The target is a DUF1285 domain-containing protein, or possibly one domain of it: MNQVDALKRLYDQLEGRRAYPVEQWDPPFCGDMDIRIDGDGRWWYRENPIDRPELVRLFAAILKREGHDYMLVTPVEKVRIQVKDVPFVFTRYRILEDQGLTWLALETETGDNVVVSAEHPIELRQRAGESVELPYVEVRNNLWGVPGRALYYRLIEECLVERALPGQGLVWGVQSGGEFYPLSRQVSSG

The starting binder is a nanobody of 123 residues: QVQLQESGGGLVQAGDSLRLSCAASGRTLSTYAMGWFRQAPGKEREFVAASTWLTDYADSVKGRFTISRNNAKNTVYLQMNSLKPEDTAVYYCVATRHPLLSLFGGEEDYDYWGQGTQVTVSS

Predicted complex (target, then binder):
């Protein structure tokens, strides 16, 4: 009964794109590049959206967090880009089963998969200038994602669990791997 | 300071193969993206292929053209197979010190350009 083994089996059920060993590359810093990820998770080069999905998926695969900076890293150069909030947007979910437990897996628009677990819990965060908290999940190495609007509503409609927690009242959340993860700080009043 | 010299162009028949070479001088370009653009008569320059840590091809040449490089010789190659009359163009060797920019495929993202070599494919 080993959660590491369970997680390995769960990730085997998920098709991911090719991973690059960006943490192993140590190229020189070559300055800023006019690439940005906006608050909706769209990628821009200068003043134009990057309308090539394969290129965006490649850039997402070579993204690395260094302190407060976001870098695109290759074997020969790294450049700094700008990220408004978080670099990833979850657009799909799957329910996986392993040995009697169900697990929530989230997929980013750019093809990364993460199983919600103790290693990748849902964390509620308040965006600057907003009064509500949103569910954030670390995808890898201090790179985070947040559900897009459509996925967020689907999670509420299809996966919501309500729990009465000691000292907190009713809390809305999701189950994954036998654990409860809040999707909001308080029961929605509309 | 960086000079790019193409060679290997010529006249061939449809279905033939041709190999272009581009020798760089002035400095070692092992960390640069190197690649090829082409310009057919009366048309704008278009991206053909680039070699970085990955290879990238224009859709019109995928499966027919192969880019490779020899960093020890500071040279990039374009192997062109199954040539078509539509491949007739002046082929330019290009380089940039920013491999990430080469992935956008725009001519404005390349700093260095050769003088070009003519490839003519007769039907």
């Amino acid at each position: 009964m080993n959660q590491v083994d369970a997680l390995k089996r769960l990730y085997d059920q998920l098709e991911g794109r090719r991973a690059y060993p960006v943490e192993q590359w140590d190229p020189p810093f070559c300055g800023d590049m006019d690439i940005r990820i906006d608050g909706d998770g769209r990628w821009w080069y200068r003043e134009n959206p990057i309308d090539r999905p394969e290129l965006v998926r490649l850039f997402a695969a070579i993204l690395k967090r260094e302190g407060h900076d976001y870098m695109l890293v290759t074997p020969v150069e790294k450049v700094r880009i700008q990220v408004k909030d978080v670099p990833f947007v979850f657009t799909r979910y799957r329910i996986l089963e392993d040995q009697g437990l169900t697990w929530l897996a989230l997929e980013t628009e750019t093809g990364d998969n993460v199983v919600v677990s103790a290693e990748h819990p849902i964390e509620l965060r308040q965006r600057a200038g907003e009064s509500v908290e949103l569910p954030y999940v670390e995808v890898r190495n201090n790179l985070w994602g947040v559900p897009g609007r459509a996925l967020y509503y689907r999670l509420i409609e299809e996966c919501l669990v309500e729990r009465a927690l000691p000292g907190q009242g009713l809390v809305w959340g999701v189950q994954s791997g036998g654990e409860f993860y809040p999707l909001s700080r308080q029961v929605s009043s509309g | 300071q960086v000079q790019l010299q193409e060679s290997g162009g010529g006249l061939v028949q449809a279905g033939d193969s041709l190999r272009l070479s581009c020798a760089a001088s002035g400095r070692t370009l092992s960390t640069y993206a190197m690649g090829w653009f082409r310009q057919a008569p009366g048309k704008e320059r278009e991206f053909v292929a680039a070699s970085t840590w990955l290879t990238d091809y224009a859709d019109s040449v995928k499966g027919r053209f192969t880019i490779s490089r020899n960093n020890a010789k500071n040279t990039v190659y374009l192997q062109m197979n199954s040539l078509k009359p539509e491949d007739t163009a002046v082929y330019y060797c290009v380089a940039t010190r920013h491999p990430l920019l080469s992935l956008f495929g725009g001519e404005e993202d390349y700093d260095y350009w050769g003088q070009g070599t003519q490839v003519t494919v007769s039907s």

The site is largely hydrophobic. The target contributes L55, L58, F59 and I62 from helices; I35, Y45, L72, T74, E77 and V79 from strands; and Y20, M33, I50, R52, P75 and V76 from loops. The nanobody reaches it with all three CDRs. Numbering is sequential along each chain, with no antibody scheme applied.

Every structure and binding effect described here is computed, with nothing measured. Each design mutates the parent, meaning the best design so far, and is compared with it.

## Design 1: P99E

P99, in the binder's CDR3, rests against the target's E77. Replacing it with glutamate leaves predicted affinity about the same, and the parent stays.

E99 hydrogen bonds to the target's T74, touches V76 and makes a backbone hydrogen bond to E77, while the binder's H98 picks up target M33. These gains may be offset by the cost of placing one acid near another.

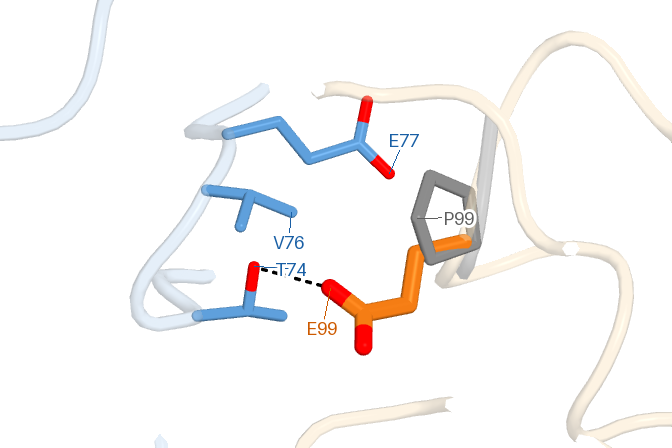
P99E beside target T74, V76 and E77, with the old side chain gray, the new one orange and target residues blue. Dashes in these pictures mark polar contacts in a single prediction; some don't hold up in repeat predictions, and the text doesn't count them.

## Design 2: L100I

The binder's L100 sits among target M33, T74, E77 and V79, with a backbone hydrogen bond to E77. The isoleucine version is a better predicted binder and becomes the parent.

I100 keeps all of that and also reaches the target's F59 and L72. Isoleucine is the same size as leucine but branches closer to the backbone, a shape that seems to fill this hydrophobic pocket more fully.

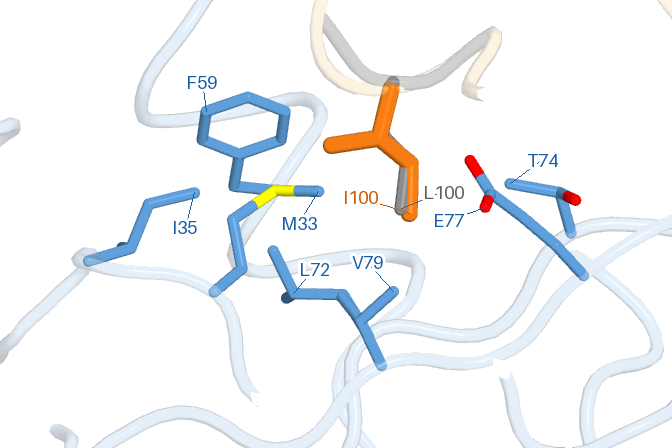
L100I among target M33, I35, F59, L72, T74, E77 and V79.

## Design 3: H98S and Y110F

In CDR3, H98 hydrogen bonds to the target's E77, while Y110 has no stable contact with the target. Together, H98S and Y110F outperform the parent in silico, and both carry forward.

S98 keeps the bond to E77 with a smaller side chain, F110 makes no lasting contact, and the binder's D109 loses its hydrogen bond to target Y45. The contacts do not explain the gain, and neither mutation can be credited alone.

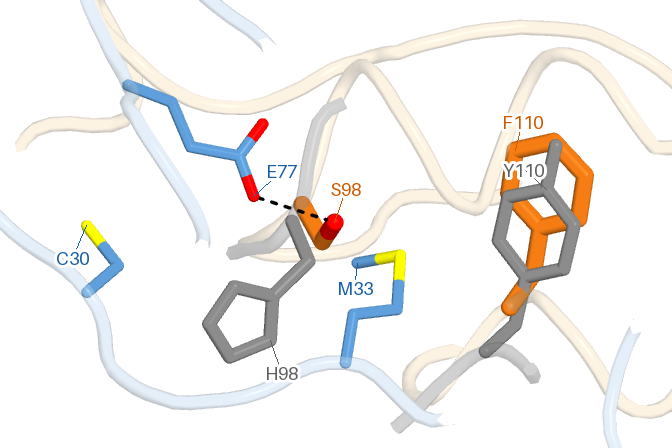
H98S and Y110F, shown with target C30, M33 and E77.

## Design 4: W53M

W53, in CDR2, spreads across the target's L58, I62, T74 and P75. With methionine here, predicted affinity decreases sharply, so tryptophan stays.

M53 holds L58 and T74 and finds Y20, but lets go of I62 and P75. Elsewhere, binder D56 gains a salt bridge with target R52, while binder I100 loses target V79. A thin, flexible chain probably cannot cover the surface that a broad ring does.

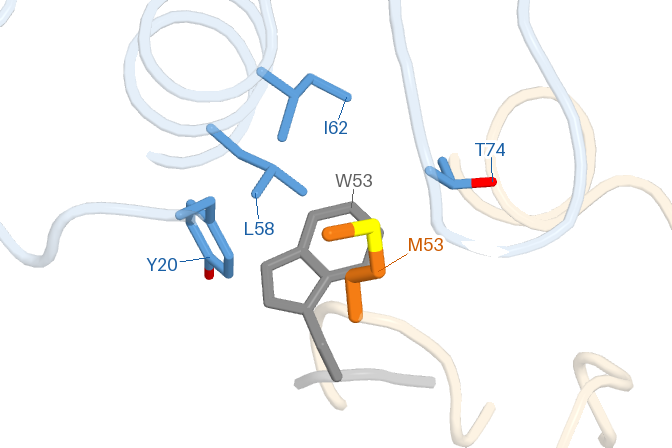
W53M near target Y20, L58, I62 and T74, with the old binder laid onto the new pose.

## Design 5: T31I

T31, in CDR1, leans on the target's V76. T31I is a far poorer predicted binder and is dropped.

Isoleucine might seem a natural partner for valine, yet I31 makes no consistent contact with the target. Threonine's small size or its hydroxyl may be what lets this loop sit against V76.

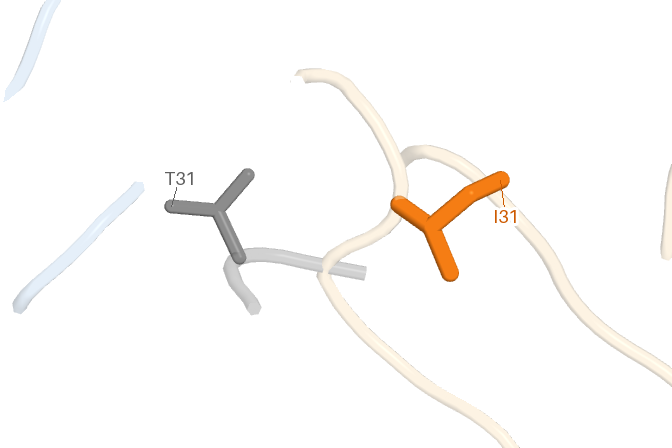
T31I, with the old binder laid onto the new pose and no target residue close enough to draw.

## Design 6: L54I

The binder's L54, in CDR2, touches the target's L58. Swapping it for isoleucine gives a design about level with the parent by the score, so leucine remains.

I54 keeps L58 and adds the target's Y20. The extra contact brings no evident benefit, which suggests that exact shape matters little here.

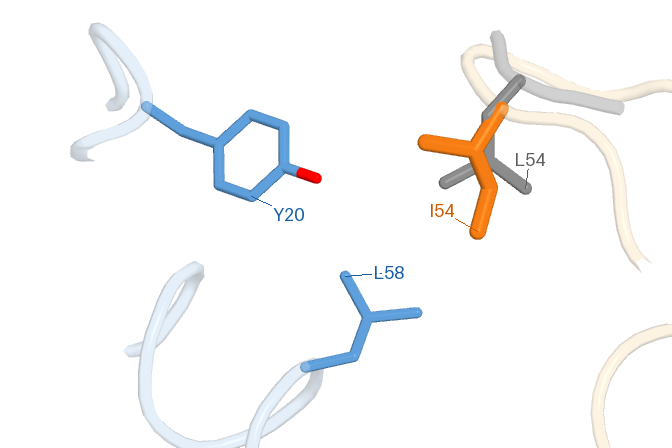
L54I next to target Y20 and L58.

## Design 7: L54Y

The same leucine, lying against target L58, now becomes tyrosine. Predicted affinity is essentially unchanged, and the parent is kept.

Y54 still touches L58. Binder D56 gains a salt bridge to target R52, while binder L103 loses L58 and binder F104 loses a backbone hydrogen bond to R52. Position 54 appears to have room for a ring without rewarding it.

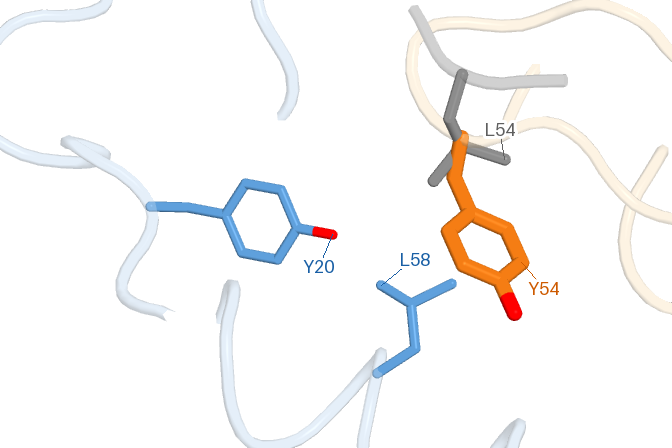
L54Y with target Y20 and L58.

## Design 8: W53Y and L103I

Binder W53 covers the target's L58, I62, T74 and P75. L103, in CDR3, lies against target L55 and L58 and makes a backbone hydrogen bond to R52. Changing them to tyrosine and isoleucine is far inferior by the score, and neither mutation is kept.

The complex has no reliable modelled arrangement, so new contacts cannot be read. Both residues bear on the target's helical surface, and either substitution could disturb that fit.

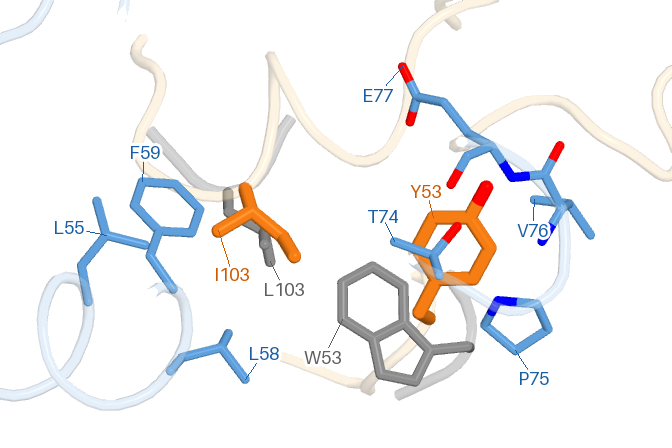
W53Y and L103I laid onto the earlier design's pose, with target L55, L58, F59, T74, P75, V76 and E77.

## Design 9: T31L and W53L

Leucine replaces both the binder's T31, which meets target V76, and W53, which spans target L58, I62, T74 and P75. The pair underperforms badly in silico and is discarded.

L31 has no lasting contact, and L53 retains only L58. Gains elsewhere, including binder L54 against target E54, evidently do not compensate. The losses echo those of the single mutations at these positions, though the blame cannot be divided.

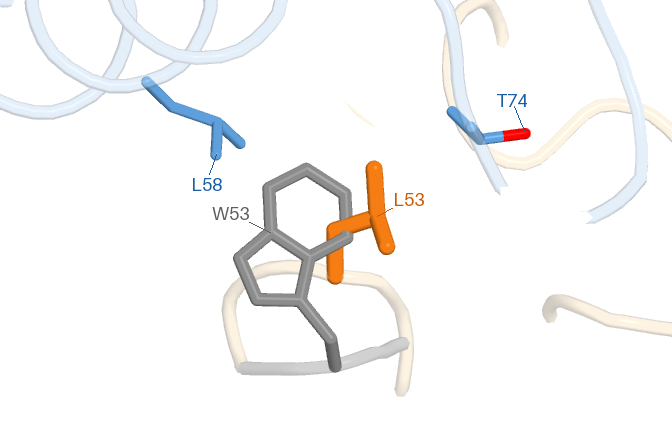
W53L near target L58 and T74, with the old binder laid onto the new pose.

## Design 10: L54I and L103Y

Binder L54 touches target L58, and L103 meets both L55 and L58, with its backbone bonded to R52. Combining L54I with L103Y yields a poorer predicted binder, and the parent stands.

Both new residues keep those contacts, but binder F104 loses its backbone hydrogen bond to R52. Since L54I alone was neutral, L103Y is the likelier cause, perhaps because its bulkier ring nudges the loop.

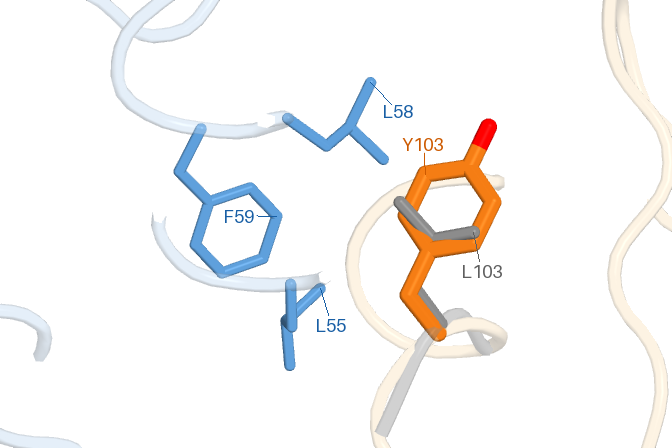
L103Y against target L55, L58 and F59.

## Design 11: F104W

F104, in CDR3, occupies a pocket formed by the target's I35, Y45, I50, L55 and F59, and its backbone bonds to R52. Predicted affinity decreases steeply with tryptophan, so phenylalanine is retained.

W104 keeps everything except I35. The larger ring probably cannot seat itself as deeply, so added bulk ends up giving a looser fit.

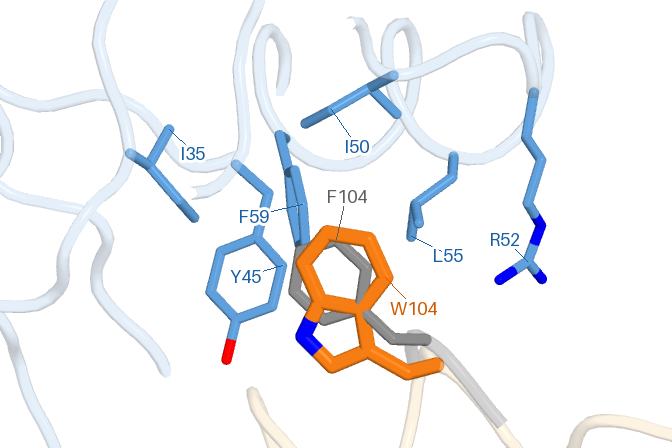
F104W among target I35, Y45, I50, R52, L55 and F59.

## Design 12: P99S

In the current parent, P99 touches the target's V76 and E77. Serine performs about equally in silico and is not adopted.

S99 hydrogen bonds to target T74 and E77, but binder L103 loses its hold on target R52 and L55. As with glutamate, new polar contacts bring no net gain, possibly because proline's rigidity is worth as much.

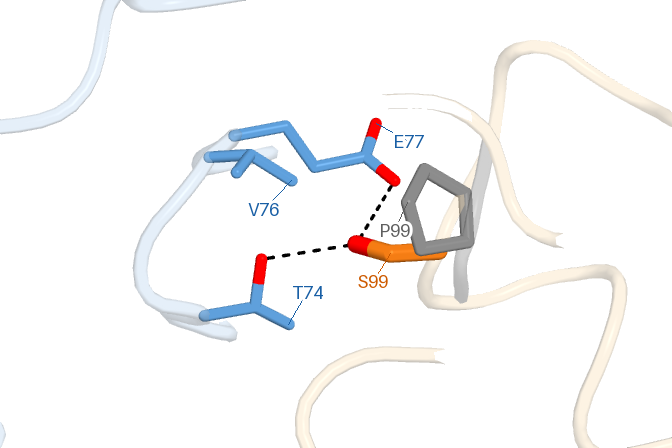
P99S beside target T74, V76 and E77.

## Design 13: T31I and W53I

Isoleucine now goes in at both T31, the binder's contact with target V76, and W53, its contact with L58, I62, T74 and P75. The result is a much poorer predicted binder, and the parent is unchanged.

I31 again has no stable partner, and I53 touches only T74. The salt bridge from binder D56 to target R52 reappears without rescuing the design. T31I was already very costly alone, so the share due to W53I is uncertain.

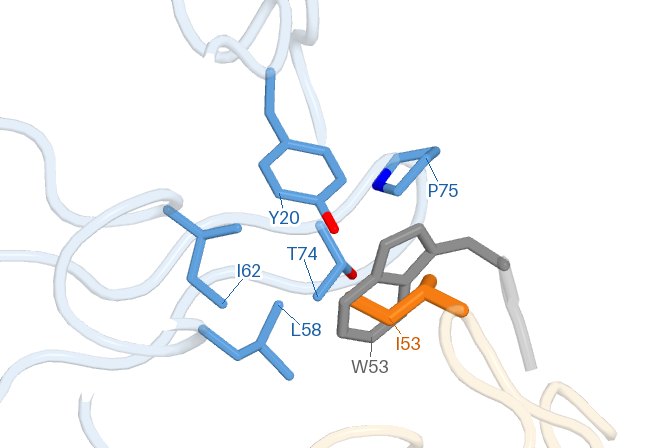
W53I with target Y20, L58, I62, T74 and P75.

## Design 14: G105R

G105, in CDR3, has no regular contact with the target. With arginine in its place, predicted affinity increases, and this design becomes the parent.

R105 lies against the target's R52, bringing like charges close, and binder F104 loses its backbone bond to that residue. Arginines can stack their flat ends despite the repulsion, and replacing glycine may stiffen the loop, but the contacts do not settle the reason.

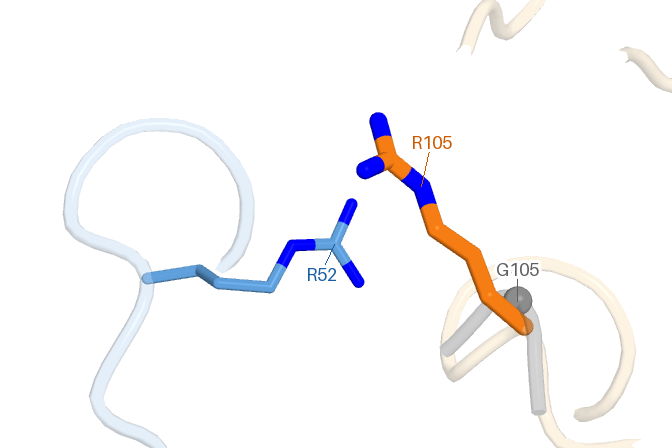
G105R alongside target R52.

## Design 15: L54Q and I100R

Binder L54 touches target L58, while I100 fills the pocket of target M33, F59, L72, T74, E77 and V79. With L54Q and I100R, the design is greatly inferior by the score, and both are rejected.

No trustworthy binding pose emerges. Forcing a long, charged side chain into a mostly hydrophobic pocket is a plausible cause, even with E77 nearby, but the more polar Q54 could also contribute.

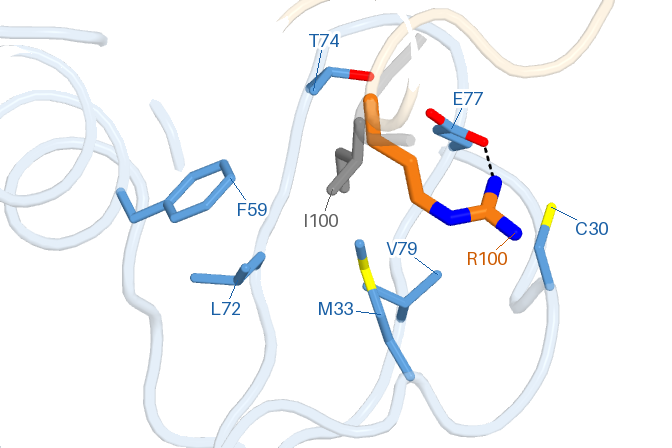
I100R with target C30, M33, F59, L72, T74, E77 and V79.

## Design 16: L103I

Binder L103, resting on target L55 and L58 with a backbone bond to R52, is changed to isoleucine on its own. It underperforms the parent by a wide margin in silico, so leucine stays.

I103 has the same partners, so the contacts leave the drop unexplained. Given the tyrosine result, this spot may need leucine's particular shape. The very swap that helped at position 100 hurts here.

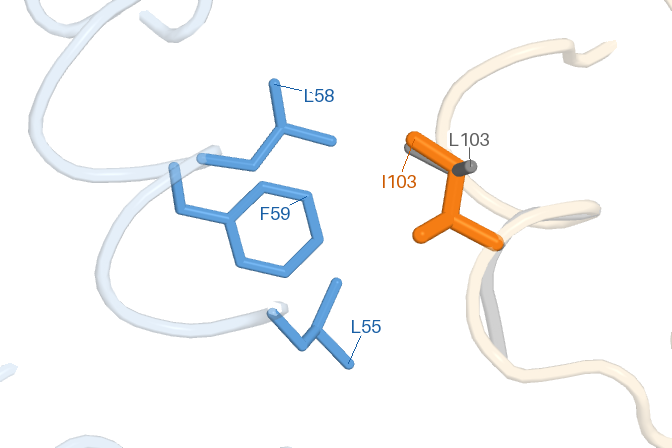
L103I against target L55, L58 and F59.

## What this target wants

The best design is design 14, which carries H98S, L100I, G105R and Y110F. It is a far better predicted binder than the start, with a confidently modelled interface.

Its sequence is: QVQLQESGGGLVQAGDSLRLSCAASGRTLSTYAMGWFRQAPGKEREFVAASTWLTDYADSVKGRFTISRNNAKNTVYLQMNSLKPEDTAVYYCVATRSPILSLFRGEEDFDYWGQGTQVTVSS

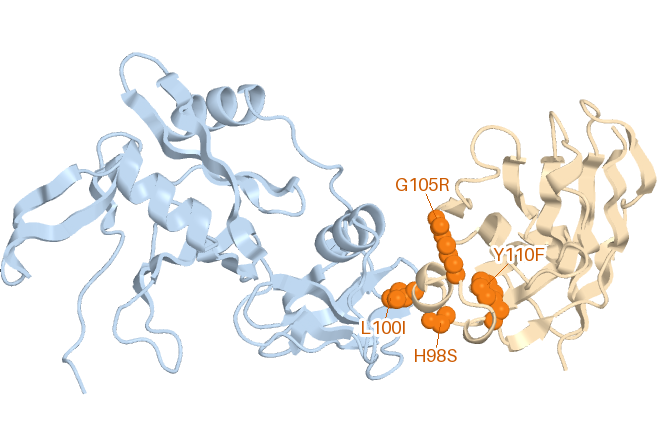
The final complex, with the target pale blue, the binder pale orange and side chains that differ from the start as orange spheres.

The predictions favor closely fitted hydrophobic side chains in CDR3: isoleucine at 100 reaching the target's F59 and L72, leucine at 103 on L55 and L58, and phenylalanine at 104 reaching I35. L101, never varied, covers target M33 and Y45. In the other loops, they favor broad tryptophan at 53 and small threonine at 31.

Around this core, the binder hydrogen bonds to target E77 through S98 and the backbone of I100, and to R52 through the backbone of L103. Arginine is preferred to glycine at 105, and S98 and F110 are supported only as a pair. Positions 54 and 99 tolerate the single mutations tried, without gain.

The predictions argue against larger aliphatic residues at 31, smaller side chains at 53, reshaping 103, enlarging 104 and, less certainly, charge at 100. On this target, modelled affinity seems to depend more on side-chain fit than on extra hydrogen bonds or salt bridges.